Side-chain replacements in a minibinder against a TfoX N-terminal domain-containing protein

The binder covers a surface of a bacterial TfoX N-terminal domain-containing protein where strands bearing aromatic and methionine side chains meet several loops. It is a 90-residue minibinder that makes contact mainly through helices 1 and 4.

Target sequence: MTPKYKGPSEALAAYDAALMTVIGEEHKGAANPYSSLNGNMFSFLGKEGELALRLGKAEREDFIAAFDSHLAVSYDTVMKEYVAVPDEMLLNQPDETARWLQASYDYAKTLKPKPTKRAKPTK

Starting binder sequence: SIAKFIDRLLKRVNRLLHEGSVKAMIRYLKDVKRLLKNSKTYDNILQKIIDFAEEHFPEDEPEPNYENVMKLQDLLEELAAEAAAEAAAQ

Predicted structure:
Amino acid sequence: MTPKYKGPSEALAAYDAALMTVIGEEHKGAANPYSSLNGNMFSFLGKEGELALRLGKAEREDFIAAFDSHLAVSYDTVMKEYVAVPDEMLLNQPDETARWLQASYDYAKTLKPKPTKRAKPTK
Amino acid sequence: SIAKFIDRLLKRVNRLLHEGSVKAMIRYLKDVKRLLKNSKTYDNILQKIIDFAEEHFPEDEPEPNYENVMKLQDLLEELAAEAAAEAAAQ
């Protein structure tokens, strides 16, 4: 049995529900659930159940102002481009969560694809 | 405990990646490994982390690939969970 996410199971279930709505898949990762498109991460679930969404500058500013939010923090470090989703939204407002997760996914579509591993010379 | 050590290591590594560089992070890991070389357990844990970092974080890139940062965080969390499970089984 591999170690799994140790944060609130309700938050993980809500995150996966939103991901199923937006991309038709559940989260990636084990202890640190996240999502990516073409090698660019666009969302992750923090250790205490806080959903973080990567957004373009205008939408990030709109989100922070609309919900009195802030940039997400992971392992004591401010995560650039990621806004913290209020717990009330994640847990009790699945349509709004999915709407903003869709915005995050759409932003990720604009990013240059990145490899997740270095190419090996003899492979 | 090994689990607490890895938790502190993870926070420091994450900060070094954001405030410093991949090079600084790798140097930090190697310095810690040298200081703990007399403990086979810590030395082996640190070598696994260094191997992953050298494979996935090119020192010449201006910013780290955040998907690889997440994978590194997962690796450290898995190592901490393994250490905690081994301690509980004693």
């Amino acid at each position: 049995m591999t170690p799994k996410y140790k944060g609130p199971s309700e938050a993980l279930a809500a995150y996966d529900a939103a991901l199923m709505t937006v991309i038709g898949e559940e989260h990636k990762g084990a202890a640190n659930p996240y999502s990516s498109l073409n090698g660019n991460m666009f969302s992750f679930l923090g250790k205490e159940g806080e959903l973080a969404l990567r957004l373009g500058k205008a939408e990030r500013e709109d989100f922070i102002a609309a919900f009195d939010s802030h940039l997400a923090v992971s392992y004591d470090t401010v995560m650039k481009e990621y806004v913290a989703v209020p717990d009330e939204m994640l847990l009790n407002q699945p349509d709004e969560t999915a709407r903003w997760l869709q915005a995050s996914y759409d932003y990720a579509k604009t990013l240059k694809p990145k490899p997740t591993k270095r190419a090996k010379p003899t492979k | 405990s090994i689990a607490k050590f890895i938790d502190r290591l993870l926070k420091r590594v994450n900060r070094l990646l954001h405030e410093g560089s991949v090079k600084a992070m790798i140097r930090y890991l190697k310095d810690v490994k040298r200081l703990l070389k007399n403990s086979k357990t810590y030395d082996n844990i640190l070598q696994k982390i260094i191997d992953f970092a050298e494979e996935h974080f090119p020192e010449d890139e201006p910013e780290p690939n955040y998907e690889n940062v997440m994978k590194l965080q997962d690796l450290l969390e898995e190592l901490a969970a393994e250490a905690a499970a081994e301690a509980a089984a004693q």

All complexes described here are computed models, and the outcomes drawn from them are predictions rather than measurements. Each step modifies the best design so far, called the reference, and is compared with it.

Step 1. N14S increases predicted affinity and is carried forward. In helix 1, Asn14 hydrogen-bonds to target Thr77 and the Ser74 backbone, whereas serine keeps only the contact with target Tyr75. The benefit may be indirect, since new interactions appear elsewhere, including a salt bridge from binder Glu55 to target Lys117.

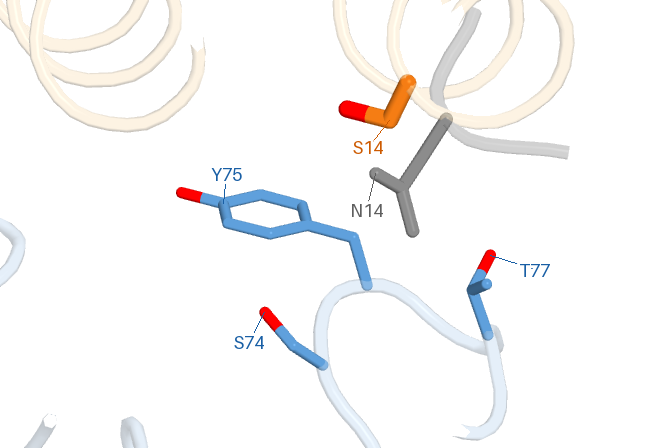
N14S beside target Ser74, Tyr75 and Thr77, with the old side chain gray, the new one orange and target residues blue. The close-ups each come from a single predicted structure, whose polar contacts are dashed; the text counts only contacts that most of the models share.

Step 2. With D74R, predicted affinity decreases sharply. Asp74, in helix 4, hydrogen-bonds to the target backbone at Ala30, Ala31 and Asn32, and to the Asn32 side chain. The variant cannot be placed reliably, but a long, positive arginine is probably ill suited to a loop that accommodates a short carboxylate.

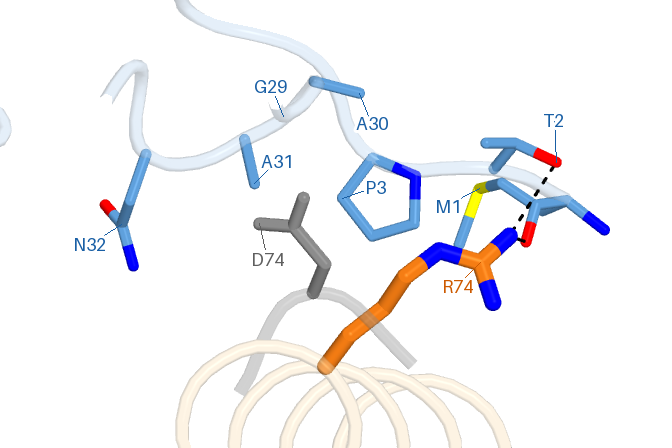
D74R with target Ala30, Ala31 and Asn32.

Step 3. Predicted affinity decreases with N68P. Binder Asn68 hydrogen-bonds to the backbone of target Thr116, while proline makes no lasting contact. Proline may also distort this early part of helix 4, as nearby binder Asn65 loses its bond to the target Pro115 backbone.

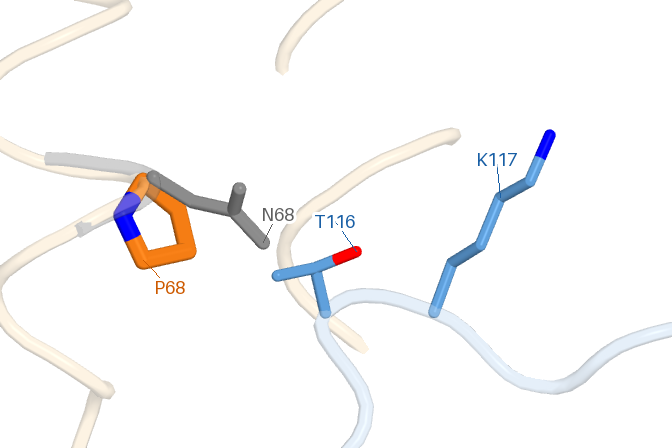
N68P with target Thr116 and Lys117.

Step 4. H18N/E54D/E77Q/E82I causes a large decrease in predicted affinity. Binder Asn18 gains a hydrogen bond to target Thr77 and binder Asp54 a salt bridge to target Arg118, while the new isoleucine has no stable partner. Binder position 77 loses its salt bridge to target Lys47 and hydrogen bond to target Tyr75, a likely contributor that this combination does not isolate.

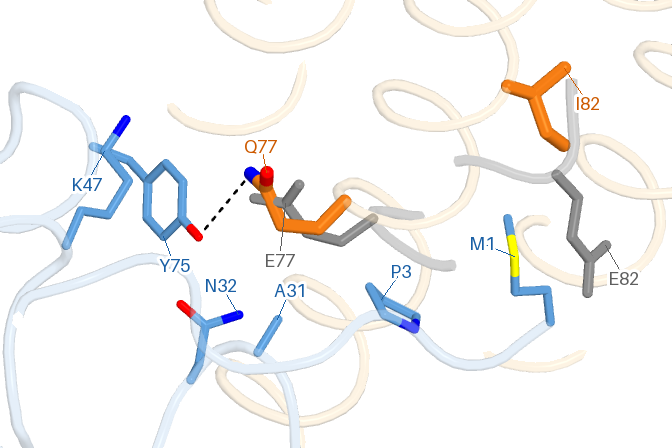
E77Q/E82I with target Met1, Lys47 and Tyr75.

Step 5. E67S decreases predicted affinity substantially. In helix 4, serine retains glutamate's hydrogen bond to target Ser36 and still touches Tyr34, but gives up the hydrogen bond to that tyrosine and the salt bridge to target Lys28. It may be too small to compensate through packing.

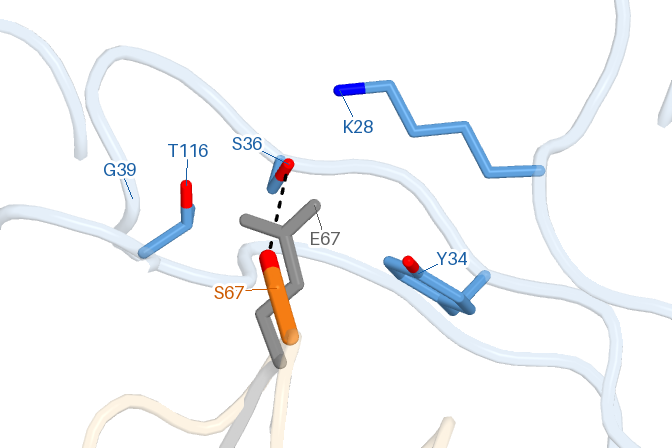
E67S with target Lys28, Tyr34 and Ser36.

Step 6. A steep decrease in predicted affinity follows L10F/M70E, and no dependable complex emerges. In the reference, binder Leu10 rests on target Tyr75, and binder Met70 lies against target Tyr34, Met41 and Phe44. Placing a charge on this hydrophobic patch is probably costly, although the phenylalanine could also contribute.

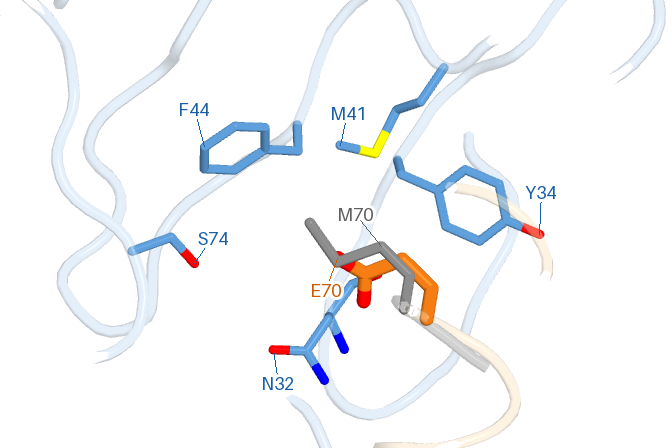
M70E with target Tyr34, Met41 and Phe44.

Step 7. D74S greatly decreases predicted affinity and leaves the binder's placement uncertain. Serine presumably cannot reproduce the aspartate's hydrogen bonds along the target loop from Ala30 to Asn32. Since both a small and a large replacement fare poorly, the carboxylate itself appears to matter.

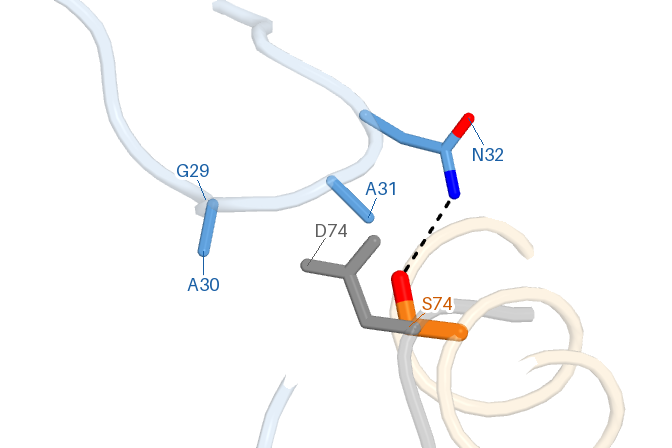
D74S with the target loop from Gly29 to Asn32.

Step 8. For E77Q alone, predicted affinity decreases. Glutamine keeps the hydrogen bond to target Tyr75 and adds one to Asn32, but loses the salt bridge to target Lys47 and contact with Ala31. The two side chains are similar in size, which points to the negative charge as the useful feature.

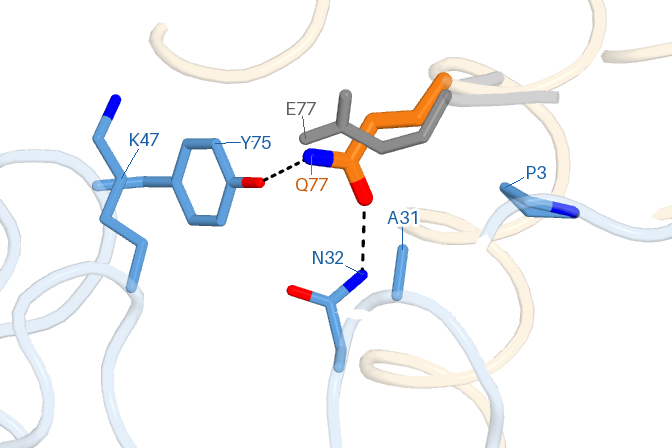
E77Q with target Asn32, Lys47 and Tyr75.

Step 9. E67V leaves predicted affinity essentially unchanged and is not adopted. Valine exchanges glutamate's polar interactions with target Lys28, Tyr34 and Ser36 for packing against target Tyr34, Gly39, Met41 and Thr116. This nonpolar contact seems to offset the loss in a way that serine cannot.

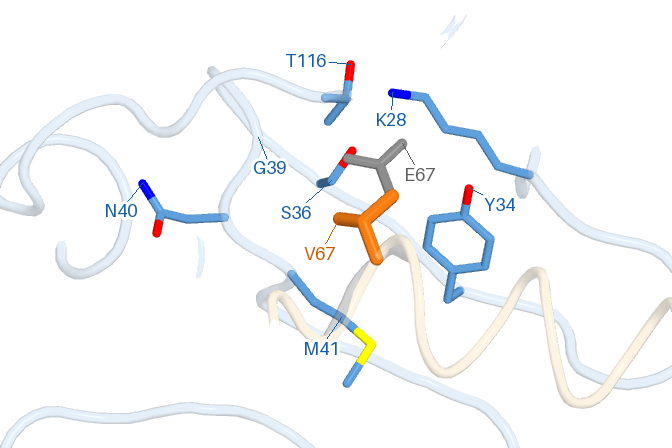
E67V with target Tyr34, Gly39, Met41 and Thr116.

Step 10. Predicted affinity increases with N68H/Q73L, and both replacements enter the reference. Binder His68 only grazes target Thr116, losing asparagine's backbone hydrogen bond. Binder Leu73 lies against target Tyr75, as glutamine does, but offers the ring a more hydrophobic partner. That could explain the gain, though neither replacement is tested alone.

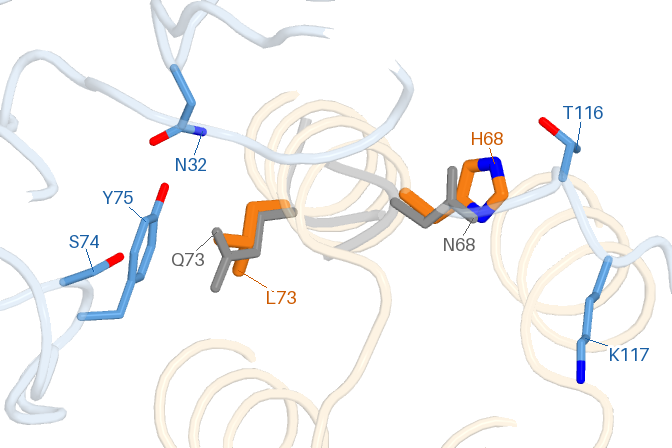
N68H/Q73L with target Tyr75 and Thr116.

Step 11. E54D/E63S/E67K/E78N decreases predicted affinity severely, with no reliable binding arrangement. In the reference, binder Glu67 pairs with target Lys28, and binder Glu78 hydrogen-bonds to target Met1 and Thr2. The new lysine may repel Lys28 and the shorter asparagine may miss the target's N-terminus, but the individual effects cannot be separated.

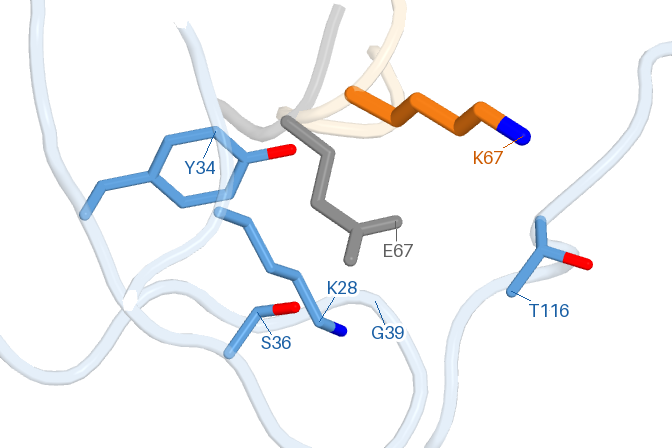
E67K with target Lys28, Tyr34 and Ser36.

Step 12. E77L brings a large decrease in predicted affinity. Leucine still touches target Pro3 but can form neither the salt bridge to target Lys47 nor the hydrogen bond to Tyr75. Glutamine keeps the latter and incurs a milder penalty, suggesting that both interactions count.

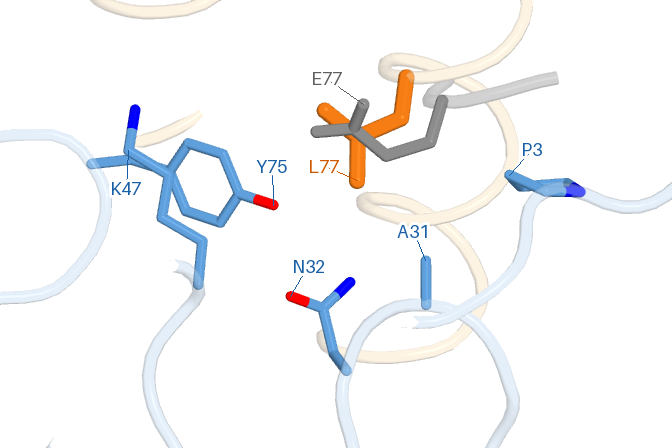
E77L with target Pro3, Lys47 and Tyr75.

Step 13. E67V, now made alongside binder His68 and Leu73, increases predicted affinity and is retained. Valine sits against target Tyr34 and Gly39, as glutamate does, without the polar links to target Lys28 and Ser36. These contacts do not explain the gain, but comparison with step 9 suggests that a replacement's value depends on the surrounding sequence.

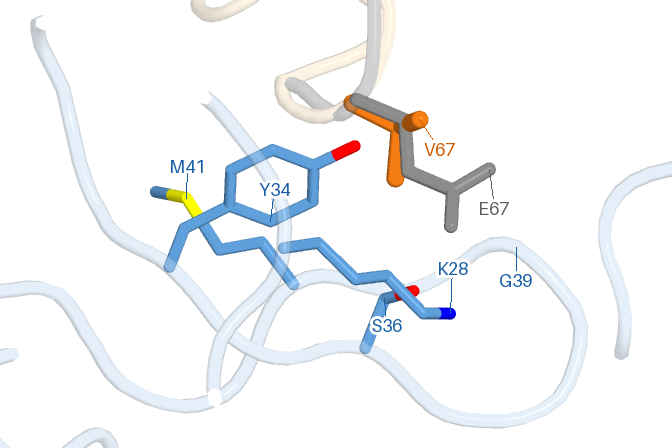
E67V with target Lys28, Tyr34, Ser36 and Gly39.

Step 14. With A3E/F52Y/Y66E/K71E, predicted affinity increases, giving a new reference. Binder positions 3 and 52 make no persistent target contact before or after. In helix 4, Tyr66 touches target Met41 and Met79, whereas Glu66 keeps the Met41 contact and adds a salt bridge to target Arg54 and a hydrogen bond to Tyr82. Binder Glu71 hydrogen-bonds to target Tyr34, which lysine only brushes. These polar contacts plausibly help, although no single replacement can be credited.

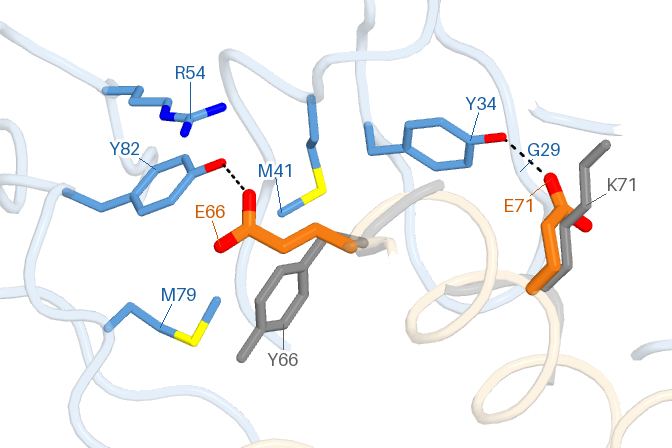
Y66E/K71E with target Tyr34, Met41, Arg54 and Tyr82.

Step 15. L73A decreases predicted affinity. Alanine still reaches target Tyr75 but presumably covers less of the ring. Binder Val67 also loses contact with target Met41, and binder Glu71 its hydrogen bond to target Tyr34. New backbone bonds to target Arg118 apparently do not compensate.

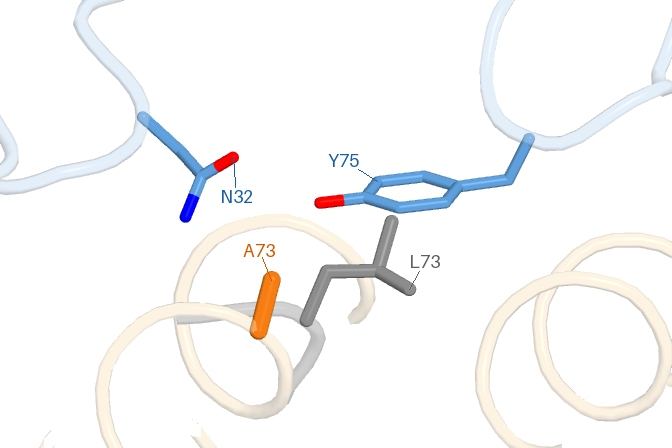
L73A with target Asn32 and Tyr75.

Step 16. Predicted affinity decreases strongly with K48F/M70N/L73I/D74S. Binder position 48 stays marginal to the interface, and isoleucine preserves the contact with target Tyr75. Binder Asn70, however, loses methionine's packing against target Tyr34 and Phe44, and binder Ser74 bonds to the target Asn32 side chain but not the loop backbone. Both losses agree with earlier steps, though their shares are unknown.

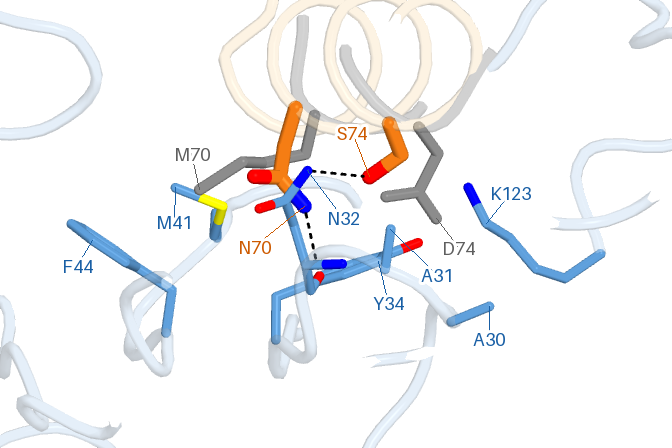
M70N/D74S with target Ala30, Ala31, Asn32, Tyr34, Met41 and Phe44.

The best design is the reference from step 14, carrying A3E/N14S/F52Y/Y66E/E67V/N68H/K71E/Q73L. Its predicted affinity is far higher than that of the starting binder, and its interface is modeled with confidence.

Final binder sequence: SIEKFIDRLLKRVSRLLHEGSVKAMIRYLKDVKRLLKNSKTYDNILQKIIDYAEEHFPEDEPEPNEVHVMELLDLLEELAAEAAAEAAAQ

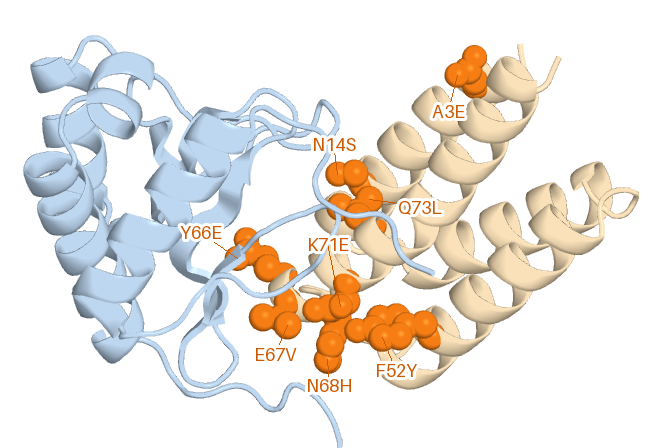
The final complex, with the target pale blue, the binder pale orange and side chains that differ from the start as orange spheres.

The predictions favor an interface carried by binder helix 4, with helix 1 resting on the target loop around Tyr75. The clearest preferences are for binder Asp74, which engages the target backbone from Ala30 to Asn32, and binder Glu77, which links target Lys47 and Tyr75. Hydrophobic side chains appear to suit the neighboring binder positions: methionine at 70 against target Tyr34, Met41 and Phe44, leucine at 73 against target Tyr75 and, depending on context, valine at 67. Serine is favored over asparagine at binder position 14, while glutamates at 66 and 71, facing target Arg54 and Tyr34, are supported only as part of a group. In the binder, the predictions argue against removing the carboxylate at 74 or 77, shrinking 73 to alanine, and placing serine at 67 or proline at 68. Less directly, they also disfavor lysine at 67 and polar or charged residues at 70.